# Fitting a nanobody to an allophycocyanin-like protein

A proline sits in a loop just ahead of an acid-rich helix on the target, an allophycocyanin-like protein from Synechococcales. All structures and binding outcomes here are computed predictions, not measurements.

Target sequence: MSAPSSDTIRQLAAKAQVLGLPQHPNLSKSTRHLLQQADQERRLLSSSEIQSLCQHSGVMTAPLEQLQGQAHQLVNQARQDLLEAKPHLVKPGGALYPEHRAEACWRDCFHFLRVCCYAVAVAQPKFTNPEGMAALGELYAALGVPVDGLLLALARLQELAAQSYSESAPSLDAELLDEAFCELRSQINACVVTSC

Starting nanobody: EVQLLESGGGEVQPGGSLRLSCAASGFTFSEYMMSWYRQAPGKQREWVSVIWRRGRTFYAESVKGRFTISRDNAKNTLYLQMSSLRAEDTAVYYCVRLARKEIEGGYTQKTYWGQGTLVTVKP

That proline is target Pro170. Numbering runs sequentially along each chain, without an antibody scheme. Each variant is built from the best design so far, called the reference, and compared with it.

## W52F, R54H and Y107R

Does this variant gain or lose affinity for the target?

Prediction: It gains greatly and becomes the reference. The starting nanobody has no reliable placement, whereas Phe52 in CDR2 now lies against target Ala174, Glu175 and Asp178. Binder His54 and Arg107 make no lasting contact. The smaller ring may fit the helix better, but no single edit can be credited.

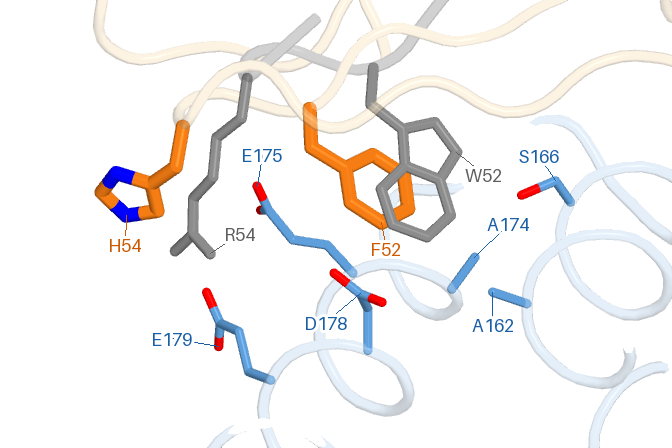
W52F and R54H, with old side chains gray, new ones orange, and target residues including Ala174, Glu175 and Asp178 blue. Dashes in these pictures mark polar contacts in a single prediction; the text goes by what most predictions agree on, which may be fewer bonds.

## R53Q

Does R53Q damage binding?

Prediction: It does, severely, so the reference stays. Arg53 in CDR2 holds target Glu175 through a salt bridge and a backbone hydrogen bond. With glutamine, the nanobody cannot be reliably placed, suggesting that this acidic helix needs a positive partner here.

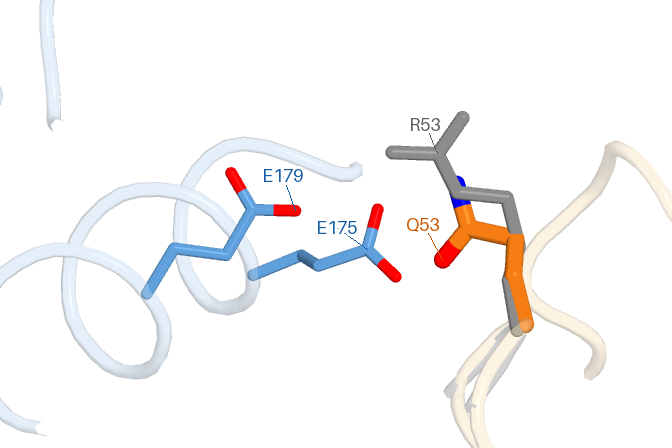
R53Q overlaid on the earlier complex, beside target Glu175 and Glu179.

## M33H

Would you expect M33H to help the binder engage the target?

Prediction: No, it should hinder engagement greatly, and it is dropped. Met33 in CDR1 rests against target Leu172 and Glu175, while histidine leaves no convincing bound arrangement. A rigid, polar ring probably substitutes poorly for a flexible, nonpolar chain.

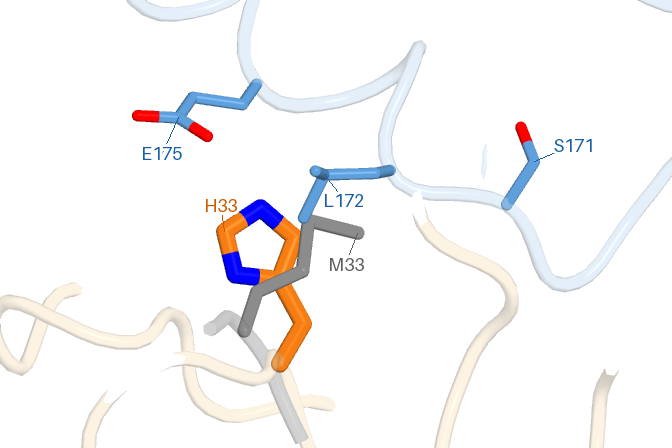
M33H beside target Ser171, Leu172 and Glu175.

## Y32S

Should Y32S be considered a gain-of-binding variant?

Prediction: Yes, it gains binding and becomes the reference. Neither residue at this CDR1 position touches the target consistently, yet the nanobody shifts. Its Met33 reaches target Ser171, and its framework Trp47 moves from target Gln163, Ser166 and Glu167 to Ser168 and Ala169. The benefit seems indirect, and these contacts do not establish its cause.

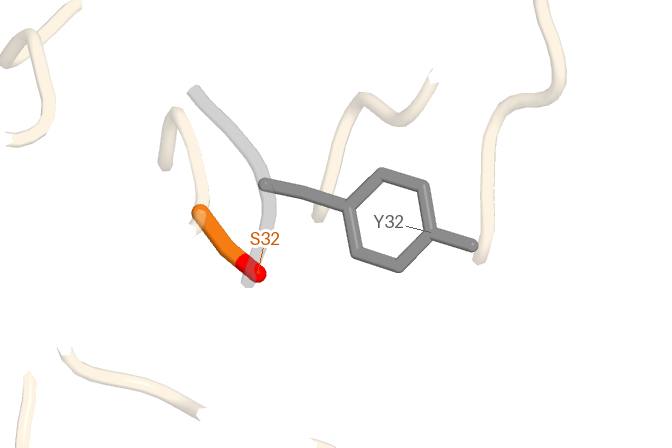
Y32S, with no target residue near enough to draw.

## L98Q

Does L98Q raise or lower affinity?

Prediction: It raises affinity and is carried forward. Like leucine, Gln98 in CDR3 lies against target Pro170 and Leu172, but its amide adds a hydrogen bond to the target's Ser171 backbone. Adding a bond while preserving packing plausibly explains the gain. Binder Trp47 also returns to target Ser166 and Glu167.

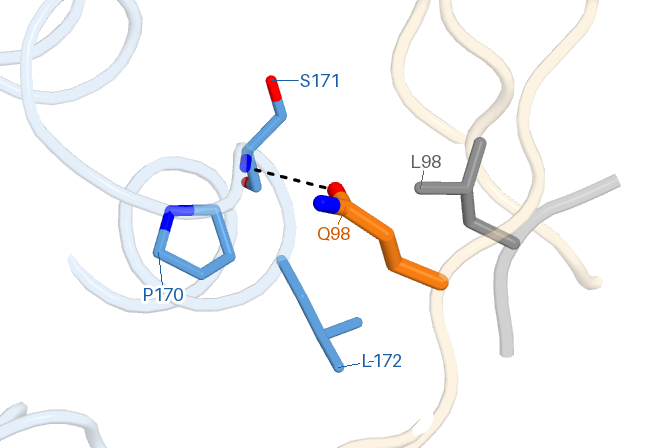
L98Q beside target Pro170, Ser171 and Leu172.

## G105V

Does G105V harm binding?

Prediction: It does; binding suffers badly, and glycine stays. Gly105 in CDR3 only grazes target Gln55 and His56, and valine finds no stable contact. Binder Val50, Gln98 and Arg107 lose contact with target Ser171, Pro170 and Ser57, respectively. Glycine may permit a loop shape that branched valine resists.

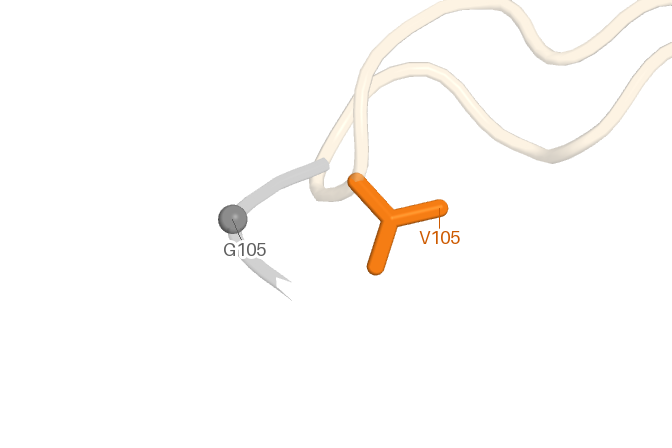
G105V, with the earlier binder overlaid on the new complex and no target residue near enough to draw.

## F58Q

Would you expect F58Q to improve engagement?

Prediction: No, engagement should weaken sharply, so the reference stands. Phe58 in CDR2 covers target Glu159, Ala162 and Gln163. Glutamine merely brushes target Ala162 and Pro170 as the nanobody shifts. The broad aromatic face probably helps seat the binder on this helix.

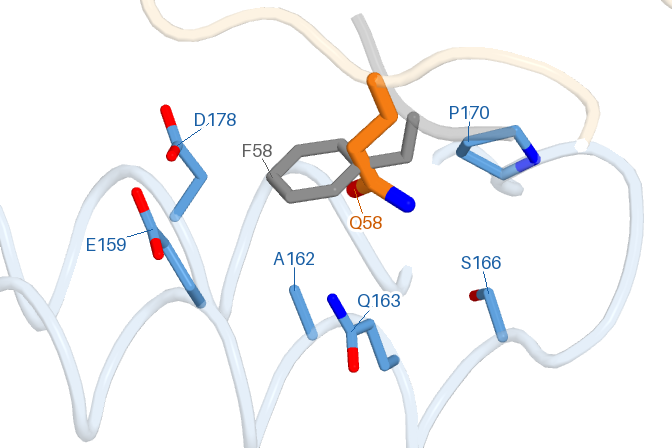
F58Q with target residues including Glu159, Ala162, Gln163 and Pro170.

## M33K, F52K and Q98I

Does this combination count as a gain-of-binding variant?

Prediction: No, it loses binding heavily and is discarded. In the reference, binder Met33, Phe52 and Gln98 meet the target between Pro170 and Asp178; the variant has no dependable placement. Lysine may suit these packing positions poorly despite the nearby acids, and isoleucine cannot make glutamine's hydrogen bond. The individual effects remain unresolved.

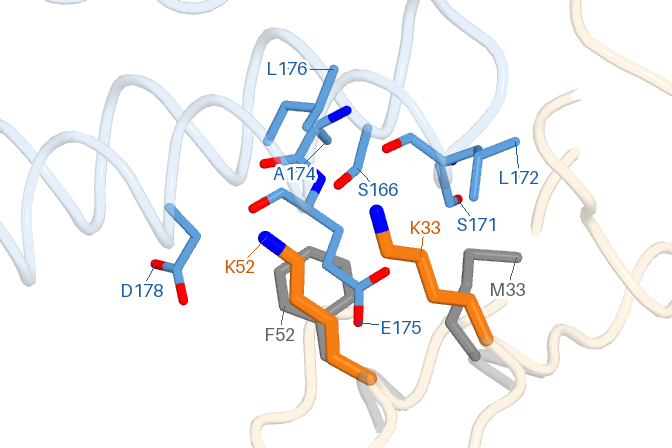
F52K and M33K overlaid on the earlier complex, near target Leu172, Ala174, Glu175 and Asp178.

## R56H

Does the R56H variant gain or lose affinity?

Prediction: Neither; affinity is about the same, and arginine stays. Arg56 in CDR2 forms a salt bridge with target Asp178. Histidine still leans on that aspartate and hydrogen-bonds to it, which apparently compensates.

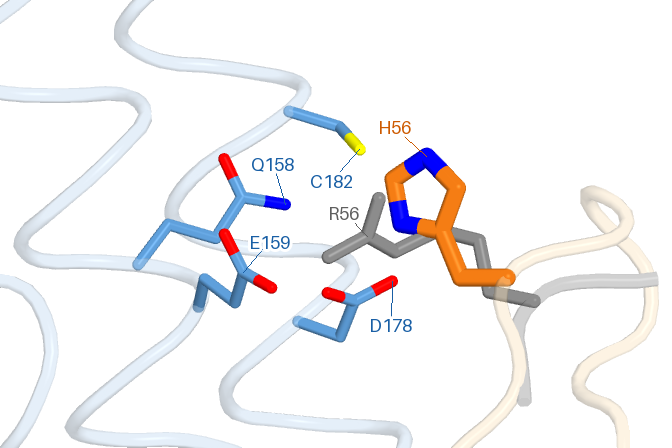
R56H beside target Gln158, Glu159, Asp178 and Cys182.

## R53Y, R100F and R107S

Do these edits damage binding?

Prediction: They do, severely, and none is kept. In the reference, Arg53 pairs with target Glu179, Arg100 pairs with target Asp173, and Arg107 touches target Ser57. The variant has no credible docked position. Removing positive partners from an acidic surface is a likely cause, though the blame cannot be apportioned.

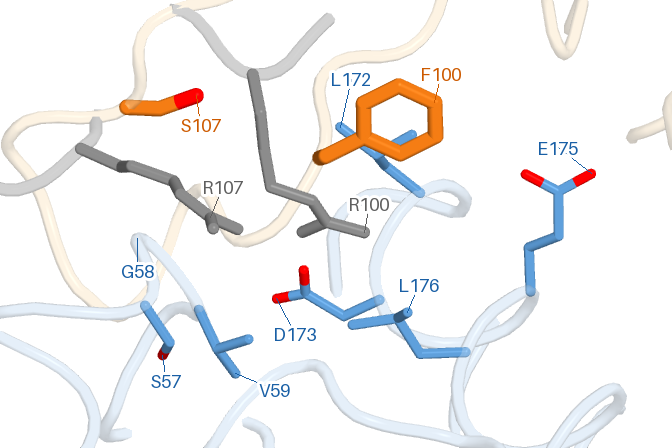
R100F and R107S overlaid on the earlier complex, near target Ser57, Leu172, Asp173 and Leu176.

## Q109E

Would you expect Q109E to help the binder engage?

Prediction: No, it should hinder engagement greatly, and it is dropped. Gln109 in CDR3 hydrogen-bonds to the target's Asp173 and Gly58 backbone. Glutamate instead bonds to the target's Leu172 backbone and brings a negative charge near Asp173. Repulsion probably outweighs the new contact.

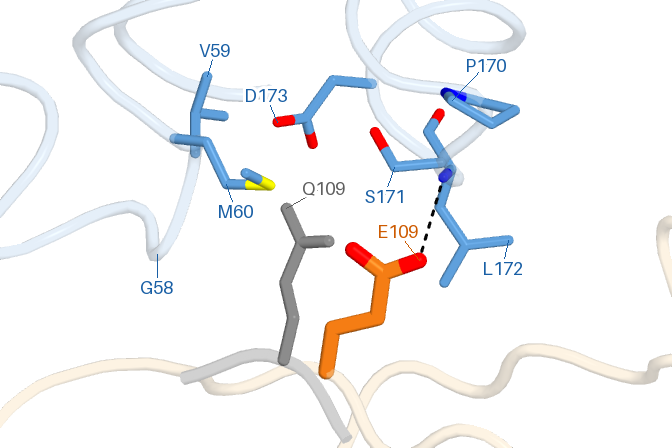
Q109E with target residues including Gly58, Leu172 and Asp173.

## Q109L

Should Q109L be considered a gain-of-binding variant?

Prediction: Yes, it gains binding and becomes the reference. Leucine gives up glutamine's hydrogen bonds and its contact with target Met60, but stays against target Pro170 and Leu172. A hydrocarbon side chain may suit that nonpolar patch better, without repelling Asp173. Binder His54 and Phe58 also gain contacts with target Glu179 and Asp178, respectively.

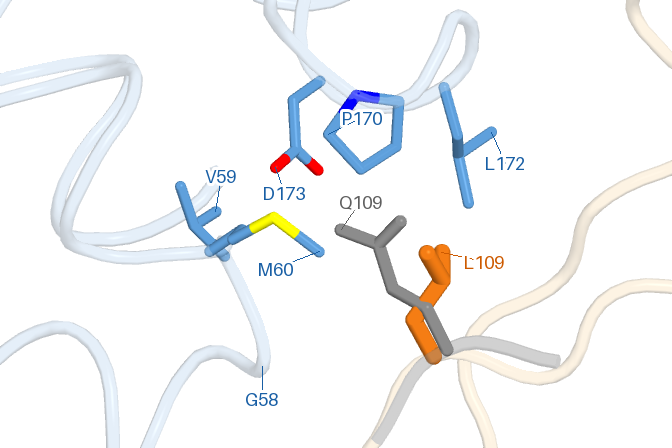
Q109L with target residues including Met60, Pro170, Leu172 and Asp173.

## R107N

Does R107N raise or lower affinity?

Prediction: Neither; affinity is essentially unchanged, so the reference stands. Arg107 in CDR3 hydrogen-bonds to the backbone of target Gln55, His56 and Ser57. Asparagine keeps the His56 bonds and still touches Ser57, suggesting that this backbone pairing does not require a positive charge.

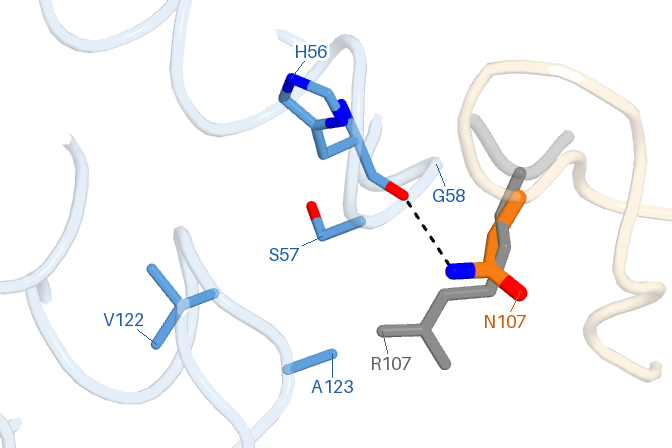
R107N with target residues including His56, Ser57 and Gly58.

## R100Y, G105L and T108S

Do these CDR3 edits harm binding?

Prediction: They do; binding suffers greatly, and all are dropped. Tyrosine replaces Arg100's salt bridge to target Asp173 with a hydrogen bond and loses touch with target Leu176. Binder Leu105 gains a backbone hydrogen bond to target His56, while Ser108 loses threonine's faint contact with target Gly58. Lost charge or reduced loop flexibility could be responsible.

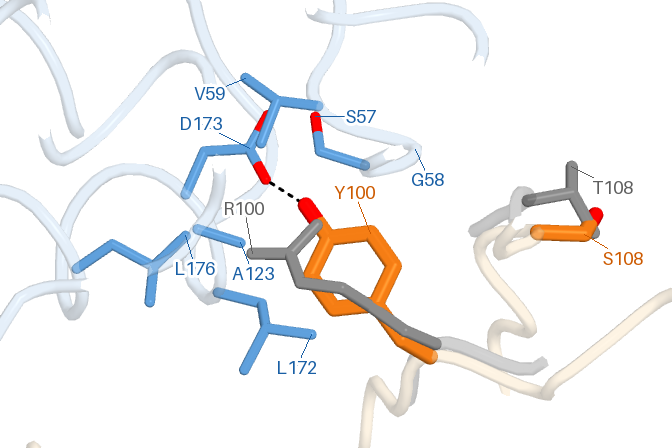
R100Y and T108S with target residues including Gly58, Leu172, Asp173 and Leu176.

## R100K

Would you expect R100K to improve engagement?

Prediction: No, engagement should weaken sharply, and arginine stays. Lysine still touches target Leu172 and bonds to the target's Gly58 backbone. However, it loses arginine's salt bridge to Asp173, hydrogen bond to the Leu172 backbone and contact with Leu176. Charge alone seems insufficient; arginine's reach and broad guanidinium group probably allow these interactions together.

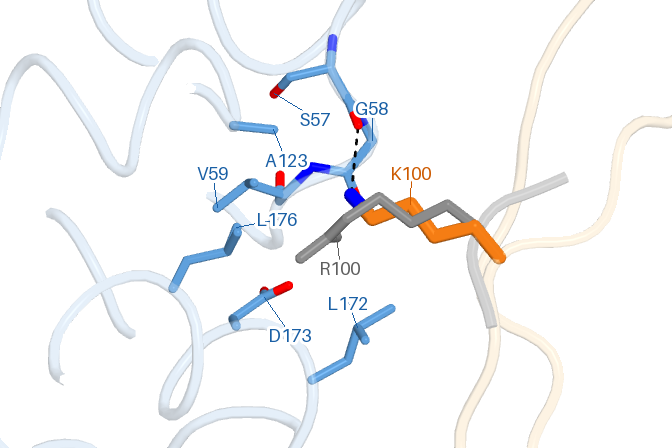
R100K with target residues including Gly58, Leu172, Asp173 and Leu176.

## Y32S, W52F, R54H, L98Q, Y107R and Q109L together

The Q109L variant is the best overall, with a confidently modelled interface and far better predicted binding than the start.

Its sequence: EVQLLESGGGEVQPGGSLRLSCAASGFTFSESMMSWYRQAPGKQREWVSVIFRHGRTFYAESVKGRFTISRDNAKNTLYLQMSSLRAEDTAVYYCVRQARKEIEGGRTLKTYWGQGTLVTVKP

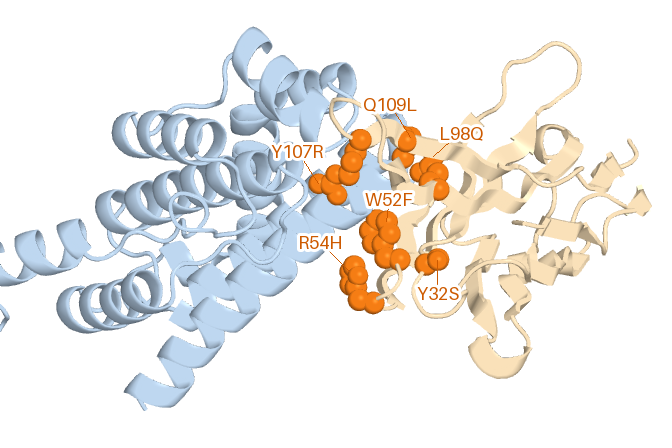
The whole final complex, with the target pale blue, the binder pale orange and side chains changed from the start as orange spheres.

The predictions favor a binder that covers target Pro170 and Leu172 and pairs with the neighboring acids. On the binder, that means flexible, nonpolar Met33, hydrophobic Leu109, and Gln98 to combine packing with a bond to the target backbone. Aromatic Phe58 rests on a helix, as does Phe52, whose contribution is never isolated. Arg53 and Arg100 supply salt bridges to target Glu179 and Asp173.

The predictions also favor serine over tyrosine at binder position 32 and glycine at 105, while tolerating histidine at 56 and asparagine at 107. They argue against histidine at 33, glutamine at 53 or 58, a negative charge at 109, and even the conservative exchange of arginine for lysine at 100.